# Nanobody substitutions against a Pseudomonas AMP-binding protein

The target is an AMP-binding protein from Pseudomonas aeruginosa, possibly just one domain of it. Its site is a largely hydrophobic helical surface bordered by loops and a strand.

Target sequence: AAGVHGEIELSYRELNRRANVLAHRLRAEGVGPDVPVGIAMQRSPELVVALLAALKAGGAYVPMDPSYPAERLAFLAEDSGIGLLLTQTFLQDELPFNAQLTNLCLDDPSLF

Starting nanobody: EVQLVESGGGLVQAGGSLRLSCVASGIITDDNFLAWYRQPPGNERDWVATIYQKLEFYADSVKGRFTVSRDNAKNTLYLQMNSLEPEDTATYYCWDARNRIWGQGTLVTVSS

The predicted pose of the binder on its target:
């Protein structure tokens, strides 16, 4: 098995499947070599999925460590010009919000 | 500052094999997301393979033929390419997602 974290275990095949689904979604949203996606997630199997998907879509992403102060995270989002953020449901209230930033929460199974 | 240098490219006949190396000037650990990309002549850069911890991921077009690996003690990422086809002709780049840095590339030409 691959991607074990606590009680959650994702097989290698499932990680790859989820990354493919997410990569197609990223490309549909315009993500590519010149248009990055933001990634604000704690270490988890979901982070592996997010990073792999970003690589499959073209490699362009902005790491936004959730432990940073909200003001710094807001600056990173604004400075990078991202329109899409990959994150986790429990982090949404701690992250910068603006009307133009779309959040995808990778702990939401409906995405896959 | 971290730099990546690819080597091992060259001219090879279809069906042949090559092993690419990417040496990093900085420390590589299991926490680095390391990837190979390739850019066929006149085309965009495409993802080829990724390694993270013990997990290896491959594009469908190379699965079963290419193997990504690393040697952290040597700060080196490898790509073993077997059963090469003319469609594999490209400049191959390594990518370190943590440091967001590309190598300068190494050319692989596969003749029929």
């Amino acid at each position: 098995a691959a991607g074990v974290h606590g009680e959650i275990e994702l097989s290698y095949r499932e990680l790859n499947r989820r990354a493919n689904v997410l990569a197609h979604r990223l490309r549909a949203e315009g993500v590519g070599p010149d248009v990055p996606v933001g990634i604000a997630m704690q270490r988890s199997p979901e982070l592996v999925v997010a990073l792999l998907a970003a690589l499959k879509a073209g490699g362009a992403y902005v790491p936004m460590d959730p432990s940073y102060p909200a003001e710094r995270l807001a600056f990173l989002a604004e400075d990078s010009g991202i329109g899409l953020l990959l994150t986790q449901t429990f982090l949404q209230d701690e992250l910068p919000f603006n009307a133009q930033l779309t959040n995808l929460c990778l702990d939401d199974p409906s995405l896959f | 500052e971290v730099q990546l240098v690819e080597s091992g490219g060259g001219l090879v006949q279809a069906g042949g094999s090559l092993r690419l190396s990417c040496v990093a000037s900085g420390i590589i650990t299991d926490d680095n997301f390391l990837a190979w990309y390739r850019q066929p002549p006149g085309n965009e850069r495409d993802w080829v393979a990724t390694i993270y911890q013990k997990l290896e991921f491959y594009a469908d077009s190379v699965k079963g033929r290419f193997t990504v690996s690393r040697d952290n003690a040597k700060n080196t990422l490898y790509l073993q390419m077997n059963s090469l086809e003319p469609e594999d002709t490209a400049t191959y780049y390594c990518w370190d997602a943590r440091n967001r840095i590309w190598g300068q590339g190494t050319l692989v030409t596969v003749s029929s």

All structures and binding outcomes here are predictions from a modeled interface, not measurements.

Numbering is sequential along each chain, rather than by an antibody scheme. Each design makes one substitution in the nanobody and is compared with the reference, the best design so far.

## Design 1: L55→Q

Problem: What happens when CDR2 leucine 55 becomes polar glutamine?

Solution: L55→Q is predicted to be severely damaging. The leucine rests against target A2, whereas the variant has no reliable placement on the target. This contact may need a nonpolar side chain.

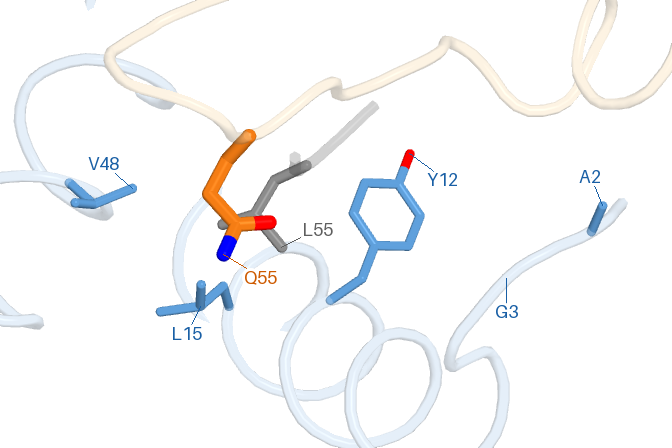
L55→Q near target A2, Y12 and L15, with the old side chain gray, the new one orange and target residues blue. The close-ups each come from a single predicted structure, whose polar contacts are dashed; the text counts only contacts that most of the models share.

## Design 2: D31→W

Problem: How does the starting nanobody fare with tryptophan replacing aspartate in CDR1?

Solution: D31→W is predicted to be damaging. Aspartate forms a salt bridge with target R43, which neutral tryptophan cannot do, and the binding arrangement becomes uncertain. The bridge may help position this particular reference.

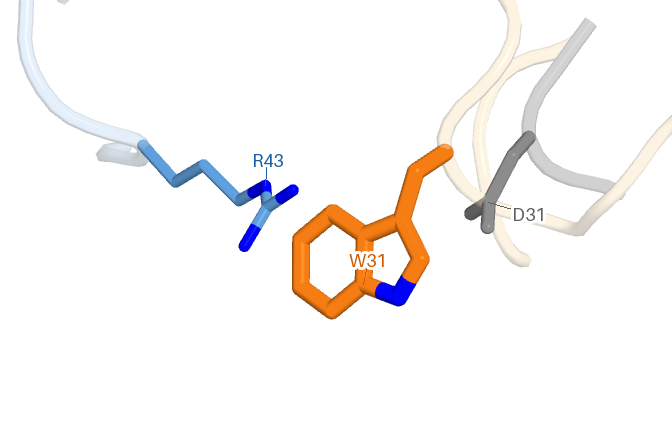
D31→W beside target R43.

## Design 3: F57→Y

Problem: What does adding a hydroxyl to CDR2 F57 do?

Solution: The prediction for F57→Y is severely damaging. Phenylalanine lies against target Y12, L15, N16 and L52, but tyrosine yields no dependable complex. A hydroxyl may be hard to accommodate in this mostly nonpolar patch.

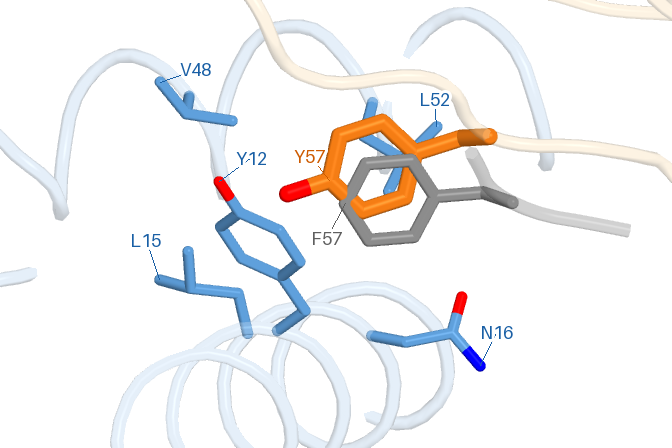
F57→Y among target Y12, L15, N16 and L52.

## Design 4: W95→L

Problem: What follows from shrinking W95, at the base of CDR3, to leucine?

Solution: W95→L is predicted to be advantageous and becomes the reference. Tryptophan only grazes target L55 and G59, and leucine grazes just L55. Binder R98 gains a backbone hydrogen bond to target Y61, while binder R100 leaves target P63. Less bulk may let CDR3 settle differently.

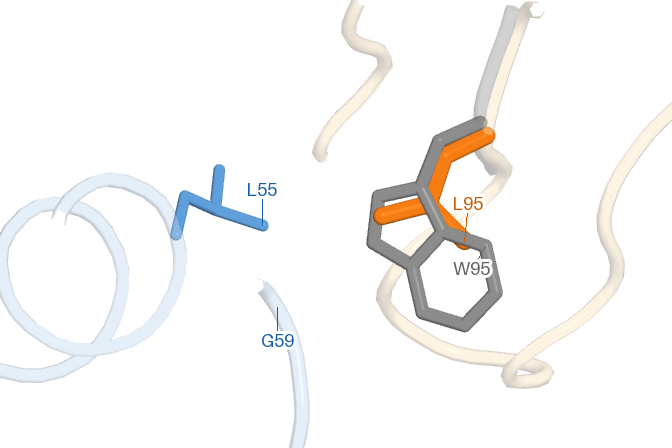
W95→L near target L55 and G59.

## Design 5: D31→W

Problem: How does tryptophan at CDR1 position 31 fare alongside L95?

Solution: Here D31→W is predicted to be advantageous, and it is carried forward. The salt bridge to target R43 disappears, and tryptophan finds no lasting partner. Elsewhere, binder Y37 gains target G58, and binder R100 gains target Y61 and P63. Binder F33 loses target V48, while binder A97 packing and the R98 hydrogen bond at target Y61 are lost.

The benefit seems indirect, and the contrast with design 2 shows that a substitution's predicted effect can depend on the surrounding sequence.

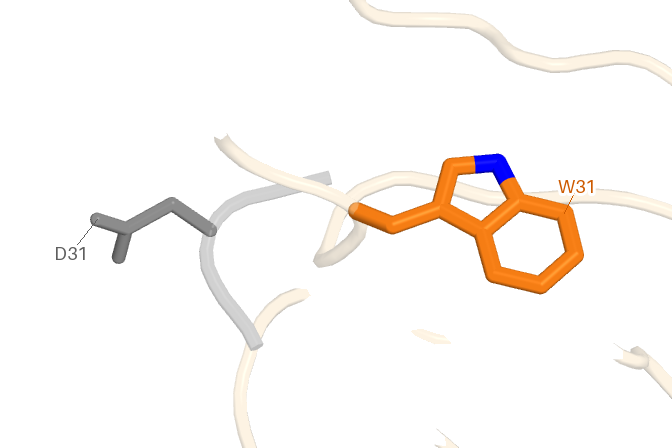
D31→W, with the old binder overlaid on the new pose and no target residue close enough to draw.

## Design 6: Y52→R

Problem: What is the effect of arginine in place of CDR2 Y52?

Solution: Y52→R is predicted to be severely damaging. Tyrosine covers target V48, whereas the arginine variant cannot be placed with confidence. A flexible, charged side chain probably suits this hydrophobic spot poorly.

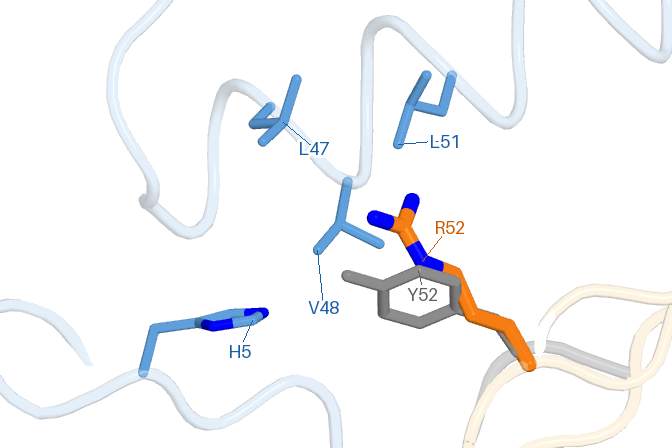
Y52→R overlaid on the earlier pose, near target L47, V48 and L51.

## Design 7: Y52→N

Problem: What about small, neutral asparagine at the same position?

Solution: Y52→N is predicted to be damaging. Asparagine gives up target V48 and holds no consistent contact. Binder D30 gains a salt bridge to target R43, and W31 reaches target I39 and L47, but CDR3 loses contacts with target L55 and Y61. Both replacements suggest that the ring's nonpolar surface matters.

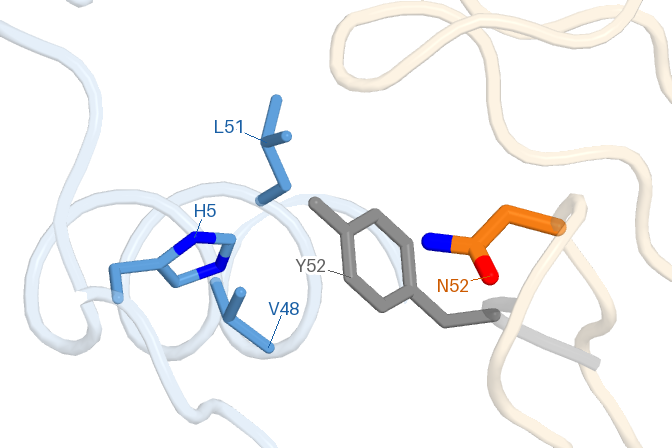
Y52→N near target H5, V48 and L51.

## Design 8: T50→I

Problem: What happens when CDR2 T50 becomes isoleucine, which is also β-branched?

Solution: T50→I is predicted to be advantageous and joins the reference. Threonine touches target L52 and L55, isoleucine only L55. Binder Y37 gains target G59 and binder L55 gains target Y12, while binder W47 loses target L55. Replacing a hydroxyl with hydrocarbon plausibly suits the leucine-rich surface.

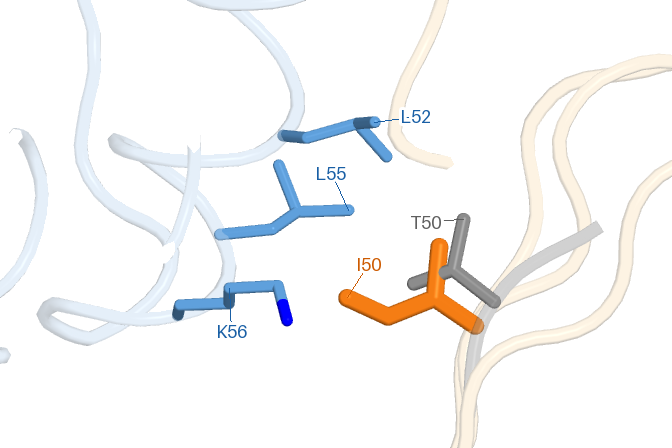
T50→I beside target L52, L55 and K56.

## Design 9: F57→Y

Problem: How does tyrosine at CDR2 position 57 fare alongside W31, I50 and L95?

Solution: F57→Y is again predicted to be damaging. Phenylalanine contacts target Y12, N16 and L52, while tyrosine meets L15, P45 and V48 in a different binding orientation. As in design 3, the original patch appears to disfavor the hydroxyl.

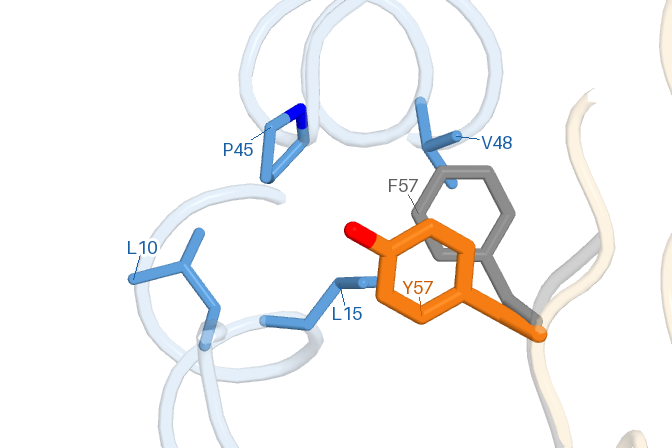
F57→Y near target L15, P45 and V48, with the old binder overlaid on the new pose.

## Design 10: E56→Y

Problem: What comes of exchanging CDR2 E56 for an aromatic residue?

Solution: A severely damaging effect is predicted for E56→Y. The nanobody docks differently, and this position's backbone hydrogen bond moves from target Y12 to R43. Since these are backbone contacts, they do not reveal why glutamate is preferred.

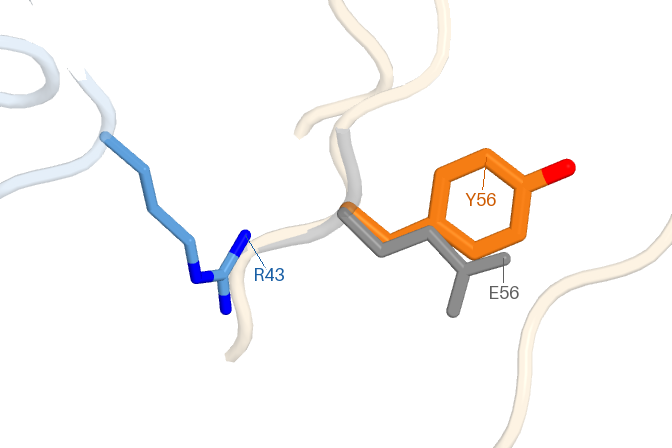
E56→Y near target R43, with the old binder overlaid on the new pose.

## Design 11: F33→Y

Problem: How does the design respond to a hydroxyl on CDR1 F33?

Solution: F33→Y is predicted to be damaging. Tyrosine keeps phenylalanine's contacts with target L51 and L55 and adds L52. However, binder Y37, E44 and R100 lose their packing against target G59, P33 and Y61, respectively. Fitting a hydroxyl among leucines may unsettle the wider interface.

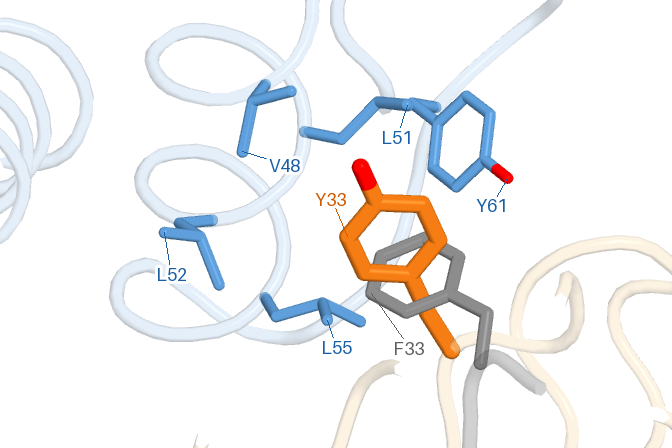
F33→Y among target L51, L52, L55 and Y61.

## Design 12: R98→Y

Problem: What results when CDR3 R98 becomes tyrosine?

Solution: R98→Y is predicted to be severely damaging. Both side chains merely brush target Y61. Binder F33 even gains target V48 and L52, and binder I50 gains L52, so the contacts do not explain the outcome.

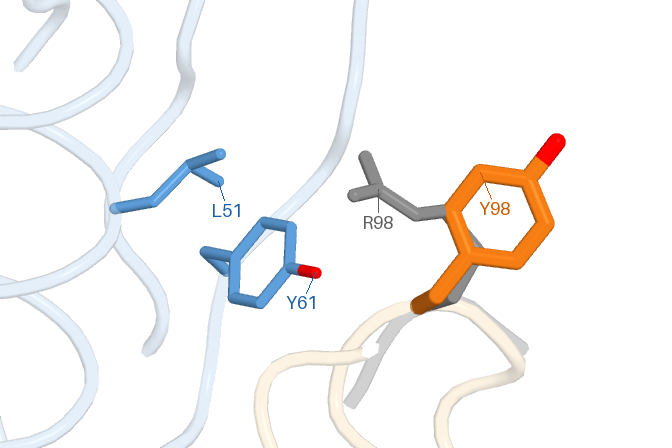
R98→Y near target L51 and Y61.

## Design 13: I50→W

Problem: What does the much larger tryptophan do at CDR2 position 50?

Solution: The model predicts I50→W to be severely damaging. Isoleucine touches only target L55, while tryptophan spreads across V48, L51, L52 and L55 as the nanobody shifts. Despite other gains, binder F33, Y37 and E44 lose target L55, G59 and P33, respectively. The large ring probably displaces its neighbors.

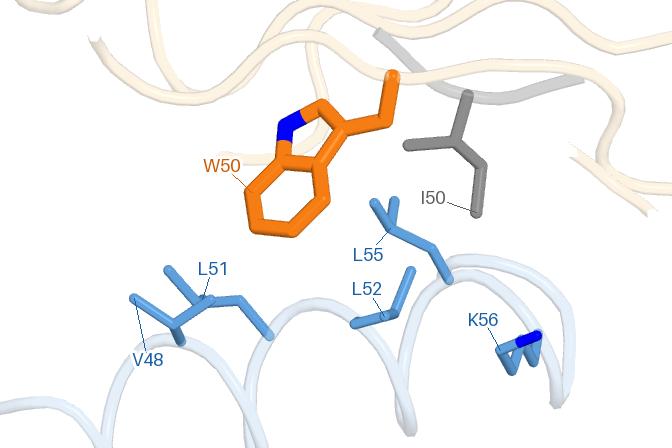
I50→W against target V48, L51, L52 and L55.

## Design 14: I50→Y

Problem: And what does tyrosine do there?

Solution: I50→Y is also predicted to be severely damaging. It adds target L52 to isoleucine's L55 contact, but the nanobody moves. Although new contacts form elsewhere, binder Y37 leaves target G58 and G59, and binder E44 loses its salt bridge to target R27. Aromatic rings appear too bulky here.

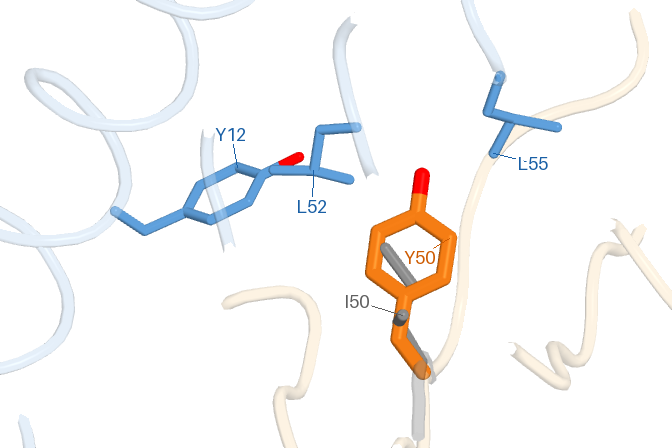
I50→Y near target Y12, L52 and L55, with the old binder overlaid on the new pose.

## Design 15: F33→N

Problem: What if CDR1 F33 becomes a small amide?

Solution: F33→N is predicted to be severely damaging. Phenylalanine sits against target L51 and L55, whereas asparagine only skims L55 and Y61. Binder Y52 takes up target L51, but the losses include binder A97's backbone hydrogen bond to target Y61. Together with design 11, this suggests a need for a fully nonpolar ring.

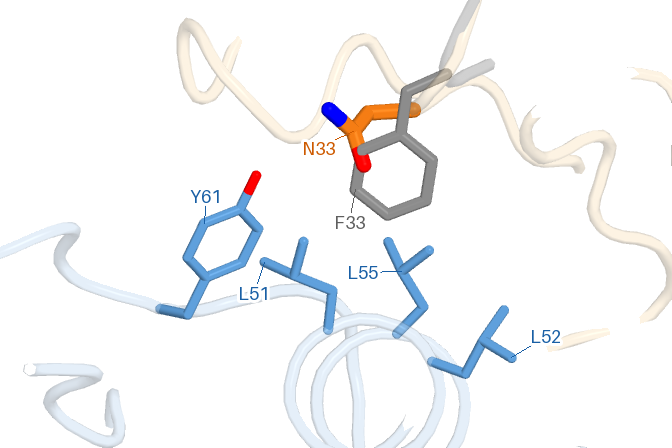
F33→N near target L51, L55 and Y61.

## Design 16: R98→L

Problem: How does aliphatic leucine compare with arginine at CDR3 position 98?

Solution: R98→L is predicted to be damaging. Like arginine, leucine makes only glancing contact with target Y61, and binder F33 and I50 gain the same contacts as in design 12. Arginine's charge or its effect on loop shape may matter, but the contacts leave this unresolved.

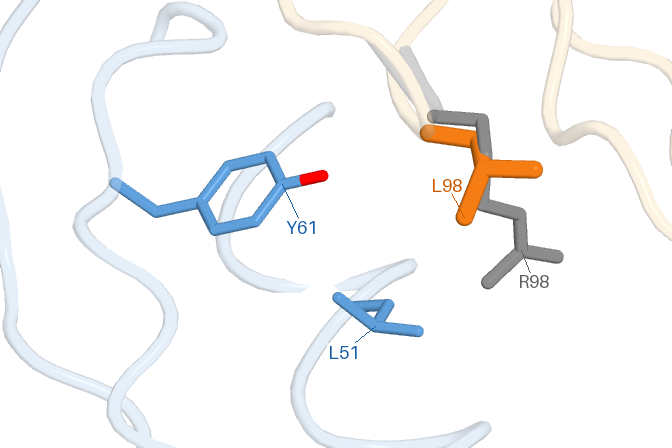
R98→L near target L51 and Y61.

## What the target favors

The best overall is design 8, which combines W95→L, D31→W and T50→I. It has a confidently modeled interface and is predicted to be strongly advantageous relative to the start.

Final nanobody: EVQLVESGGGLVQAGGSLRLSCVASGIITDWNFLAWYRQPPGNERDWVAIIYQKLEFYADSVKGRFTVSRDNAKNTLYLQMNSLEPEDTATYYCLDARNRIWGQGTLVTVSS

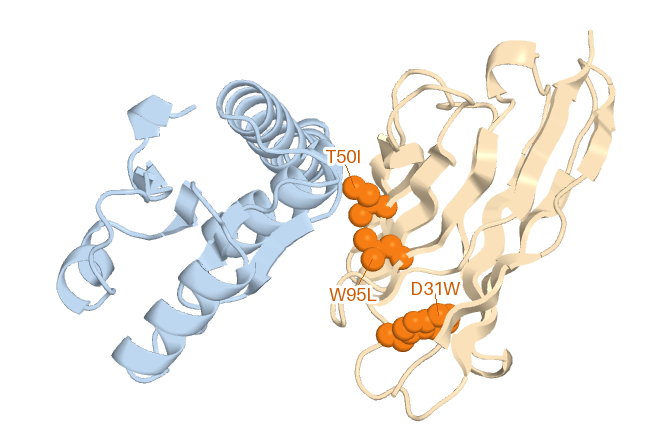
The final complex, with the target pale blue, the binder pale orange and side chains that differ from the start as orange spheres.

The predictions favor nonpolar cover for the target's helices. Binder F33 supplies a plain ring for target L51 and L55, and binder F57 does so for Y12, N16 and L52. Medium-sized aliphatic residues suit binder I50, against target L55, and binder L55, against target Y12. Binder Y52 provides an aromatic face for target V48.

Polar contacts surround this core. Binder Y37 hydrogen-bonds to the backbone of target L55, and binder E44 pairs with target R27. Binder E56 and A97 make backbone hydrogen bonds to target Y12 and Y61, respectively. Despite little direct contact, the predictions also favor binder L95, R98 and, alongside L95, W31.

The modeled outcomes argue against hydroxyls at binder positions 33 and 57, amides at 33, 52 and 55, arginine at 52, aromatic rings at 50 and tyrosine at 56. Extra local contacts are a poor guide when they come at the expense of the surrounding interface.